Nanobody substitutions against the bacterial ribosomal protein uS9, one design at a time

The target is the bacterial small ribosomal subunit protein uS9, and the binder is a nanobody. Residues are numbered straight along each chain as shown, not by an antibody scheme.

Target sequence: MAATNTNYGTGRRKSAVARVWIQPGEGKITINGREFAHYLGRPVLEILVKSPLVHLGMEGRWDVKATTKGGGITGQAGAIKLGISRALVEYDETLRKELRAGGFLTRDPRIKERKKYGRKKARRGFQFVKR
Starting nanobody, the first baseline: QVQLVESGGGSVQAGGSLRLSCAASGVISSILDMGWFRQAPGKQREFVAAISRLKGQTYYADSVKGRFTITRDNAKNTMYLQMDSLKPEDTAVYYCNALERLSPYYSKDYWGQGTQVTVSS

Predicted structure:
């Protein structure tokens, strides 16, 4: 098994895009090279960014590095949240079910219901459009 | 419950080597990873190394990369930390750790009793 130092995920929210790397550590979070609380500037956004880890009971076990582009600071925090969640799934696929159930693996939680319904019912329109 | 038993600590001169072992027992099917943390007197606990259960991915703190190697024997449910090129700053109590997922909403850390590693100059 090749040694690795990180697990990786991407996220999007509105116009914001995030690239996220995680590894075991002491809970250090940096965004665009800055400490995350200084970068975000608002406690509610700090909570949002940490929420996938808090949901799993793993707060303080993971160092997180993120880079973001576009959107406003709130959108960037949402993008990072999704990126952390996807990196956690890359770390351990068994976390996918719980992260999905908590709404952590969708860009828009409302799409979760439509996506679940539509995908299970098969896309009859796709068959007609196919040729 | 998970029980962790460390062994292999001791005293060694700088530049020397030690191998730590951590045997896991009990109900271990839900363990996500195992690893090592260390704590020197008057300092906060710091991460040293970890290995994930499913993928066998290894992780190392920057301070130990290239000197320490974590491995796992799945048949024995035992994790090893080979520590080479030891330095006085590696002196600490080393704790074996396992992260278990107990429920969809709860994960729990398990810790061994710790084993002393002392590196003299």
């Amino acid at each position: 098994m090749a040694a690795t130092n990180t697990n990786y995920g991407t996220g999007r929210r509105k116009s914001a895009v995030a690239r996220v790397w995680i590894q075991p550590g002491e809970g250090k979070i940096t965004i665009n090279g800055r400490e995350f609380a200084h970068y975000l500037g608002r406690p509610v956004l700090e909570i949002l960014v940490k929420s996938p880890l808090v949901h799993l009971g793993m707060e303080g076990r993971w160092d997180v590095k993120a880079t973001t582009k576009g959107g406003g600071i709130t959108g960037q925090a949402g993008a990072i949240k999704l990126g952390i969640s996807r990196a956690l799934v890359e770390y351990d696929e068994t976390l996918r079910k719980e992260l999905r159930a908590g709404g952590f693996l969708t860009r828009d939680p409302r799409i979760k219901e439509r996506k679940k319904y539509g995908r299970k019912k098969a896309r009859r329109g796709f068959q007609f459009v196919k040729r | 419950q998970v029980q962790l038993v460390e062994s292999g600590g001791g005293s060694v001169q700088a530049g020397g080597s030690l191998r730590l072992s951590c045997a896991a027992s009990g109900v271990i099917s839900s363990i996500l990873d195992m690893g090592w943390f260390r704590q020197a007197p008057g300092k906060q606990r710091e991460f040293v190394a970890a290995i994930s259960r499913l993928k066998g991915q290894t992780y190392y703190a920057d301070s130990v990369k290239g000197r320490f190697t974590i491995t796992r024997d799945n048949a024995k449910n035992t994790m090893y930390l080979q520590m080479d090129s030891l330095k006085p700053e590696d002196t600490a109590v080393y704790y074996c750790n396992a992260l278990e997922r107990l429920s969809p909403y709860y994960s729990k850390d398990y810790w061994g009793q710790g084993t002393q590693v002392t590196v003299s100059s």

Nothing here was measured: the structures, and the effect of every substitution, were inferred from how a structure prediction model rated the interface.

1. What was modeled in this case was Leu32Glu, and it appeared to impair binding to the target severely. Leu32 sits in the binder's first binding loop (CDR1), where its greasy side chain packed against the target's Tyr91. With glutamate there, the model no longer placed the residue with any confidence, so the new contacts can't be read. A likely reason is that a charged side chain is a poor replacement for a greasy one against an aromatic ring. The starting nanobody remained the baseline.

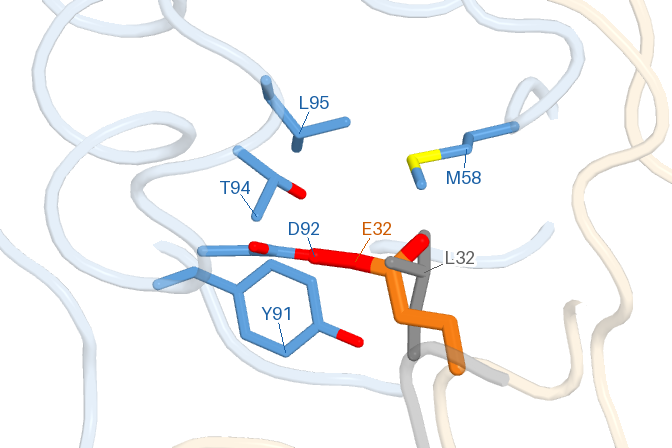
Close-up of Leu32Glu, with the old side chain in gray, the new one in orange and the target's residues, including Tyr91 and Asp92, in blue. Here and below, any dashes link polar atoms that lie close in one sampled model; a bond that most other predictions lack is treated as absent in the text.

2. Let's talk about Leu32Asp + Asn97Thr + Ser107Lys + Asp109Asn. It was predicted to hurt binding to the target badly. The last three positions are in the third binding loop (CDR3). In the baseline, the binder's Asn97 hydrogen-bonded to the target's Arg61, Asp109 formed a salt bridge with that same arginine, and Ser107 hydrogen-bonded to the backbone of the target's Leu56. None of the four new residues was placed confidently. Asp109Asn removes the charge that paired with Arg61, which may have contributed, but the four substitutions can't be separated. The baseline stayed put.

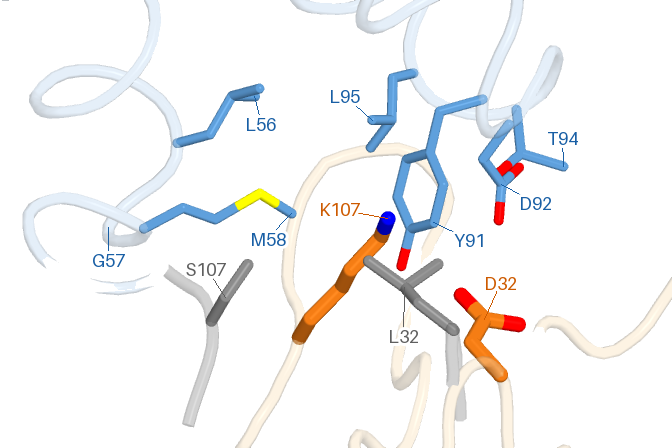
Close-up of Ser107Lys and Leu32Asp, laid onto the earlier design's pose, with target residues including Leu56, Met58 and Tyr91.

3. Following Tyr106Arg, binding to the target was predicted to be enhanced. This CDR3 residue had only grazed the target's Leu56 as a tyrosine, and it did no more than that as an arginine. The contacts therefore don't explain the gain. The substitution was kept, and the design carrying it became the baseline.

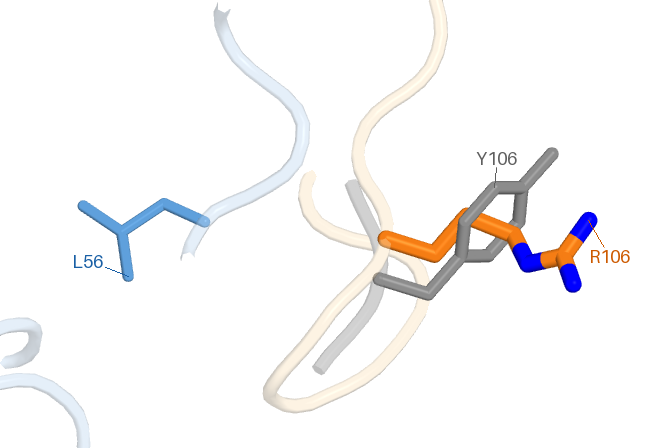
Close-up of Tyr106Arg beside the target's Leu56.

4. What was modeled in this case was Tyr105Trp + Asp109Gly, and together they appeared to enhance binding to the target. Both are in CDR3. Tyr105 had packed on the target's His55, while Trp105 made only light contact with His55, Leu56, Gly57 and Glu98. Gly109 has no side chain to pair with the target's Arg61, so the salt bridge was gone. On paper that looks like a loss, and the contacts don't account for the better prediction. Both substitutions were carried forward, with no way to say which one helped.

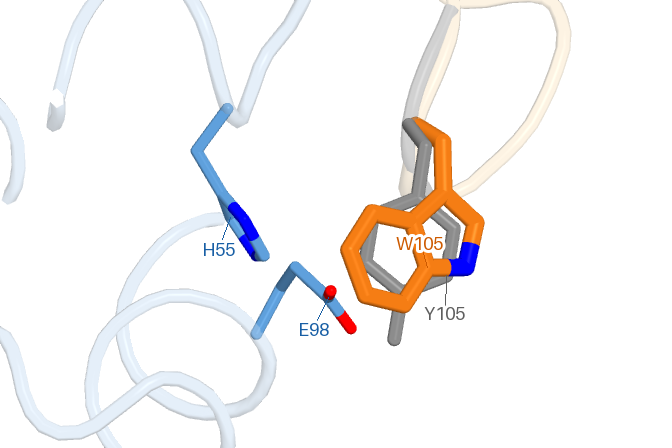
Close-up of Tyr105Trp with the target's His55 and Glu98.

5. Let's talk about Asp33Asn + Arg53Met + Trp105Arg + Ser107Ala. The set was predicted to help binding to the target. In CDR1, Asn33 kept the hydrogen bond to the target's Tyr91 and also packed on Pro24. In CDR3, Arg105 packed on the target's His55 and Glu98 and formed a salt bridge with Glu98, where the tryptophan had made only loose contact. Ala107 gave up the hydrogen bond to Leu56's backbone and packed on Met58 instead. Residue 53, in CDR2, had no steady contact before or after. Opposite charges meeting at Glu98 are a plausible part of the gain, though the set was never split up. All four became part of the baseline.

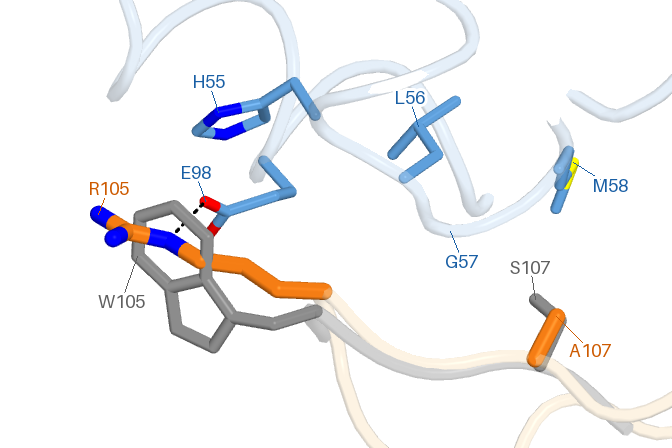
Close-up of Trp105Arg and Ser107Ala with target residues including His55, Met58 and Glu98.

6. Following Leu99Tyr, binding to the target was predicted to be reduced. Leu99, in CDR3, had packed on the target's Arg61. Tyr99 packed on both Arg61 and Met58, so its own contacts grew. Elsewhere, though, Ala107 lost its packing on Met58, and Leu32 lost a backbone hydrogen bond to Tyr91. Perhaps the larger ring crowded Ala107 away from Met58. The baseline kept Leu99.

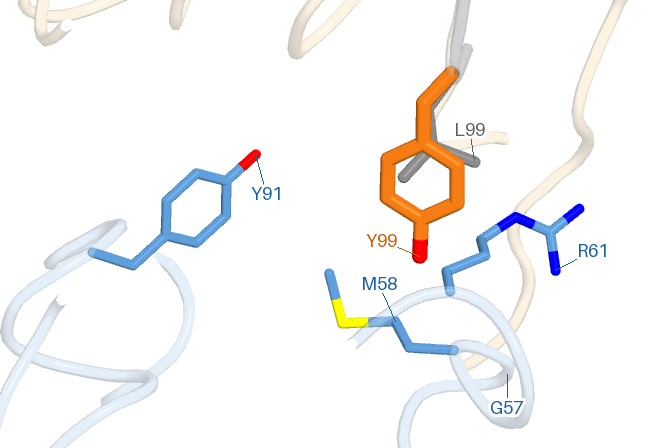
Close-up of Leu99Tyr, with the old binder laid onto the new pose and target residues including Met58, Arg61 and Tyr91.

7. What was modeled in this case was Tyr59Leu + Arg101Lys + Pro104Ser + Gly109Asp, and it appeared to impair binding to the target severely. The whole binder settled into a different pose. In the baseline, Tyr59 (CDR2) packed on the target's Asn5, Thr6, Gln23 and Pro24 and hydrogen-bonded to Asn7; leucine can't make that hydrogen bond, and it packed on a different group of residues. Lys101 paired with a glutamate at target position 59 but sat near the like-charged Lys50. Ser104 lost the packing on Glu98, and Asp109 found no steady partner. With the pose shifted, no single substitution can be blamed. The baseline was unchanged.

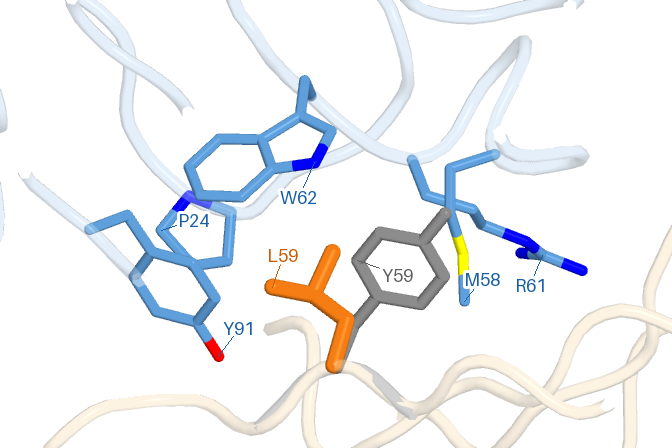
Close-up of Tyr59Leu, with the old binder laid onto the new pose and target residues including Pro24, Trp62 and Tyr91.

8. Let's talk about Ile31Val + Leu99Tyr + Glu100Ala + Gly109Asp. The combination was predicted to help binding to the target. Tyr99 again packed on the target's Met58 and Arg61, and Asp109 now packed on Arg61 and formed a salt bridge with it. Residues 31 and 100 had no steady contact before or after. Leu99Tyr had been unfavorable alone, so its effect seems to depend on its companions. The restored pairing of opposite charges at Arg61 is a reasonable guess at why, but it isn't proven. All four substitutions were kept in the new baseline.

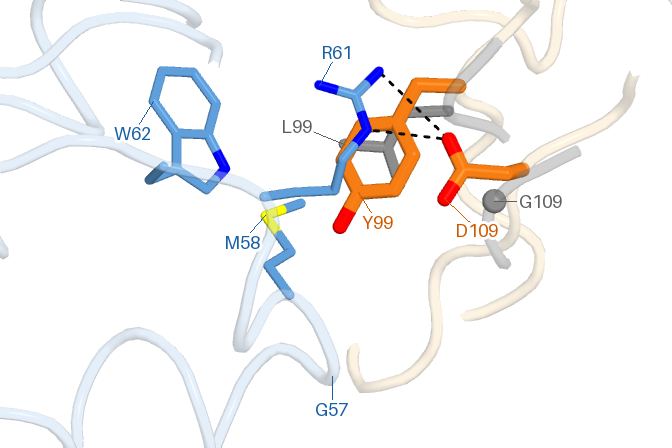
Close-up of Leu99Tyr and Gly109Asp with target residues including Met58 and Arg61.

9. Following Asn33Asp + Ala50Met + Asn97Glu + Tyr99Trp, binding to the target was predicted to be greatly reduced. The local contacts looked richer: Asp33 and Glu97 each formed a salt bridge with the target's Arg61, Met50 (CDR2) added packing on Trp62, and Trp99 added a hydrogen bond to Gly57's backbone. Against that, Leu32 lost its backbone hydrogen bond to Tyr91, and the framework residue Phe37 lost its packing on Arg61. Those losses seem too small to explain so large a drop, so the cause stays open. The baseline was retained.

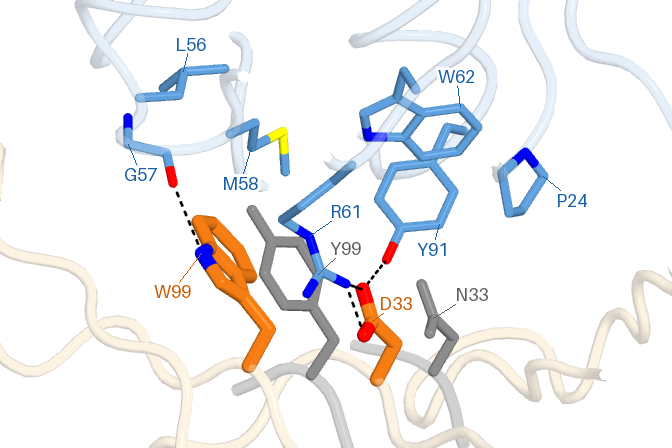
Close-up of Tyr99Trp and Asn33Asp with target residues including Met58, Arg61 and Tyr91.

10. What was modeled in this case was Leu54Ser, and it appeared to leave binding to the target essentially unaffected. Leu54, in CDR2, packed on the target's Asp92, while the smaller serine only brushed Asp92 and Tyr91. A greasy side chain probably gains little from resting against a charged one, so there was not much to lose. Leu54 stayed in the baseline.

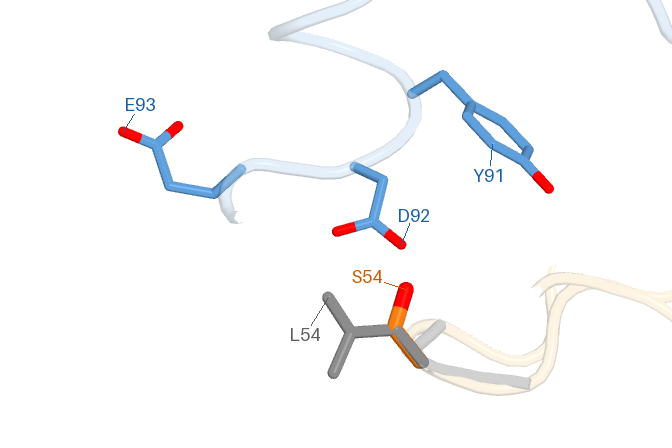
Close-up of Leu54Ser with the target's Tyr91, Asp92 and Glu93.

11. Let's talk about Tyr99Phe. It was predicted to make almost no difference to binding to the target. Both side chains packed on the target's Met58 and Arg61, and the two differ only by a hydroxyl group. The inference is that the ring does the work here and the hydroxyl adds little. The baseline kept Tyr99.

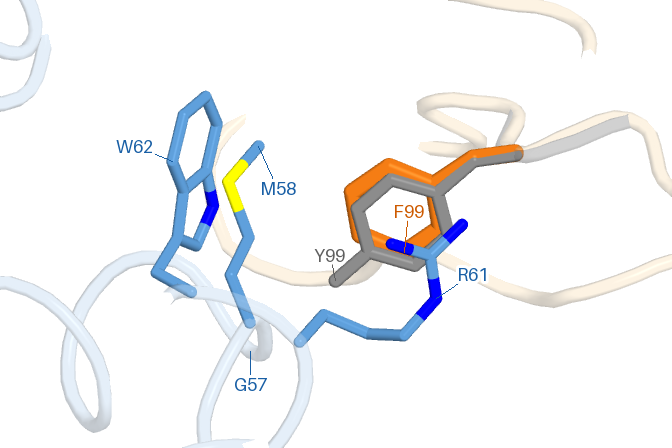
Close-up of Tyr99Phe with target residues including Met58 and Arg61.

12. Following Ile28Leu + Leu54Ala + Arg106Ser + Lys108Glu, binding to the target was predicted to be about unaltered. Residues 28 and 108 had no steady contact either way, and Ala54, like Ser54 earlier, only skimmed Tyr91 and Asp92. Residue 106 kept its backbone-to-backbone hydrogen bond with the target's Leu56 whether it was arginine or serine, presumably because that bond doesn't involve the side chain. Small effects could still have canceled within the set. The baseline was not replaced.

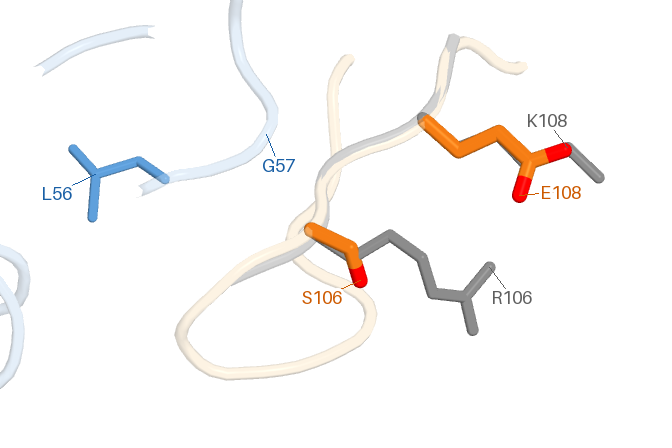
Close-up of Arg106Ser and Lys108Glu with the target's Leu56 and Gly57.

13. What was modeled in this case was Pro104His, and it appeared to impair binding to the target. Pro104, in CDR3, had packed on the target's Glu98, and His104 had no steady contact at all. Nearby, Arg101 moved its hydrogen bond from Thr94's backbone to Leu56's, and residue 106 lost its backbone bond with Leu56. The lost packing, along with the disturbed loop around it, probably accounts for the drop. Pro104 remained in the baseline.

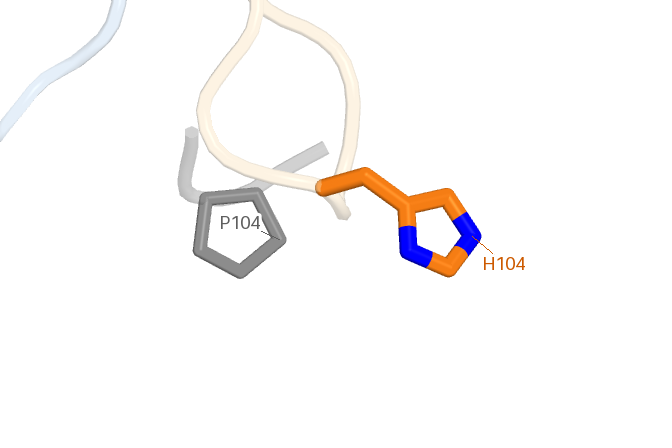
Close-up of Pro104His, with the old binder laid onto the new pose; no target residue is close enough to be drawn.

14. Let's talk about Leu54Pro + Asn97Ser + Tyr99Asp + Ala107Ile. It was predicted to hurt binding to the target badly. None of the new residues was placed confidently, so only the old contacts can be read: Leu54 on Asp92, Asn97 hydrogen-bonded to Arg61, Tyr99 on Met58 and Arg61, and Ala107 on Met58. Tyr99Asp takes away an aromatic ring that packed on the target, which may be part of the damage, but the four can't be told apart. The baseline held.

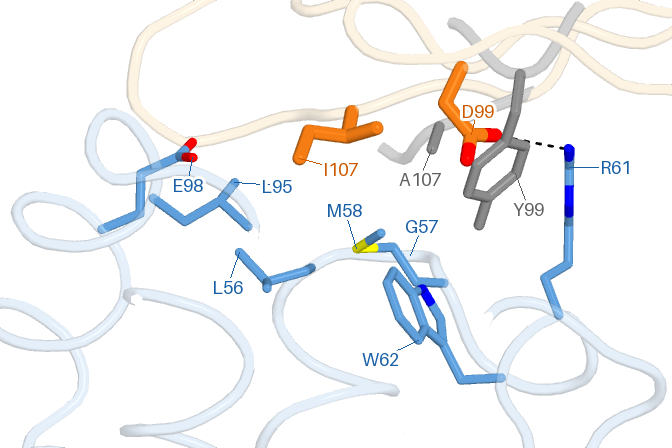
Close-up of Tyr99Asp and Ala107Ile with target residues including Leu56, Met58 and Arg61.

15. Following Arg105Lys, binding to the target was predicted to be nearly unaltered. Lys105 gave up the packing on the target's His55, but it still packed on Glu98 and formed a salt bridge with it. The backbone hydrogen bond with Gly57 also survived. Both side chains are long and positively charged, which probably explains why they were interchangeable. Arg105 stayed in the baseline.

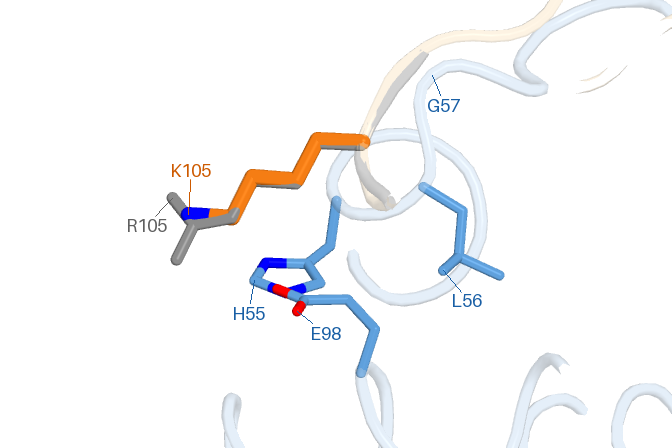
Close-up of Arg105Lys with target residues including His55, Gly57 and Glu98.

16. What was modeled in this case was Arg105Glu, and it appeared to impair binding to the target severely. Glu105 lost the packing on the target's His55 and Glu98 and the backbone bond with Gly57, keeping only a backbone hydrogen bond to Glu98. Contacts made by Phe37, Thr58 and Tyr59 were lost as well. Two negative charges placed close together should repel, which fits the contrast with lysine. The baseline was not changed.

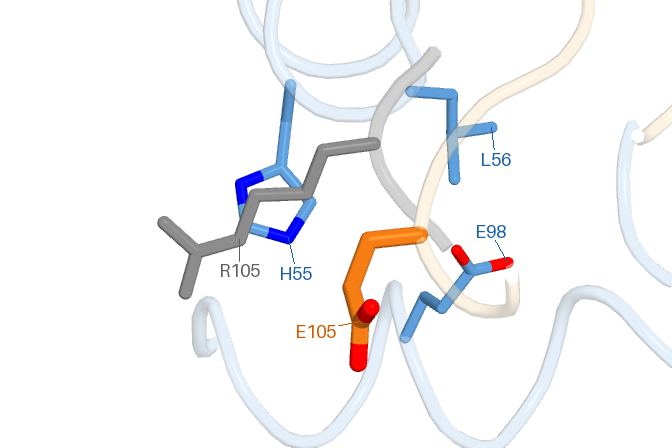
Close-up of Arg105Glu with the target's His55, Leu56 and Glu98.

The overall best was therefore the eighth design, predicted to bind far better than the starting nanobody. It differs from the start by Ile31Val + Asp33Asn + Arg53Met + Leu99Tyr + Glu100Ala + Tyr105Arg + Tyr106Arg + Ser107Ala.

Best design: QVQLVESGGGSVQAGGSLRLSCAASGVISSVLNMGWFRQAPGKQREFVAAISMLKGQTYYADSVKGRFTITRDNAKNTMYLQMDSLKPEDTAVYYCNAYARLSPRRAKDYWGQGTQVTVSS

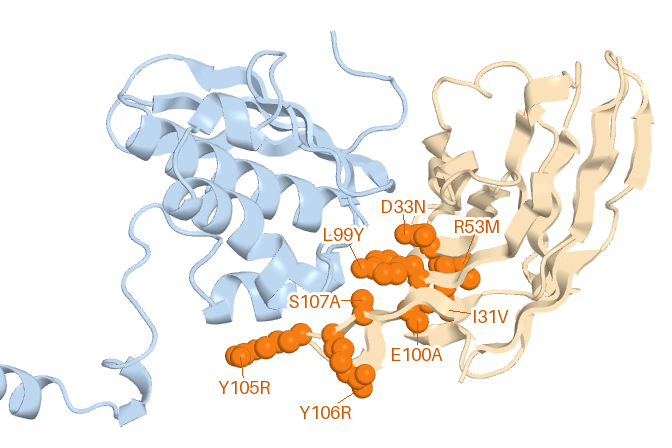
The whole final complex, with the target in pale blue, the binder in pale orange and the side chains that differ from the start as orange spheres.

So what does this target want from a binder? The predictions favor a positive charge at binder position 105, facing the target's Glu98: arginine and lysine were equivalent there, and glutamate was very costly. They favor proline at 104, packed on that same Glu98, over histidine. At 32 they favor a greasy leucine near Tyr91, and a negative charge is the thing to avoid.

At 99, an aromatic ring over Met58 and Arg61 suits the current design, with or without the hydroxyl. Tyrosine was unfavorable when Gly109 was present, however, so 99 is best chosen together with its neighbors. Asp109 can pair with Arg61, but its own worth is uncertain, because Asp109Gly was also part of an improved design.

Other positions carry contacts but were only tested in groups. Asn97 hydrogen-bonds to Arg61, and every set that replaced it did much worse. Tyr59 packs broadly and hydrogen-bonds to Asn7, and the one set that replaced it shifted the pose. Asn33 and the small Ala107 arrived in an improved set, and the sets that later changed them did badly. Keeping all four is the cautious choice.

Position 54 looks tolerant of serine and probably alanine, and 106 seems to contribute mainly through its backbone in the final design. Those are the safer places to vary. Extra contacts alone are a poor guide: the ninth design gained several, including two salt bridges to Arg61, and was still predicted to be much worse.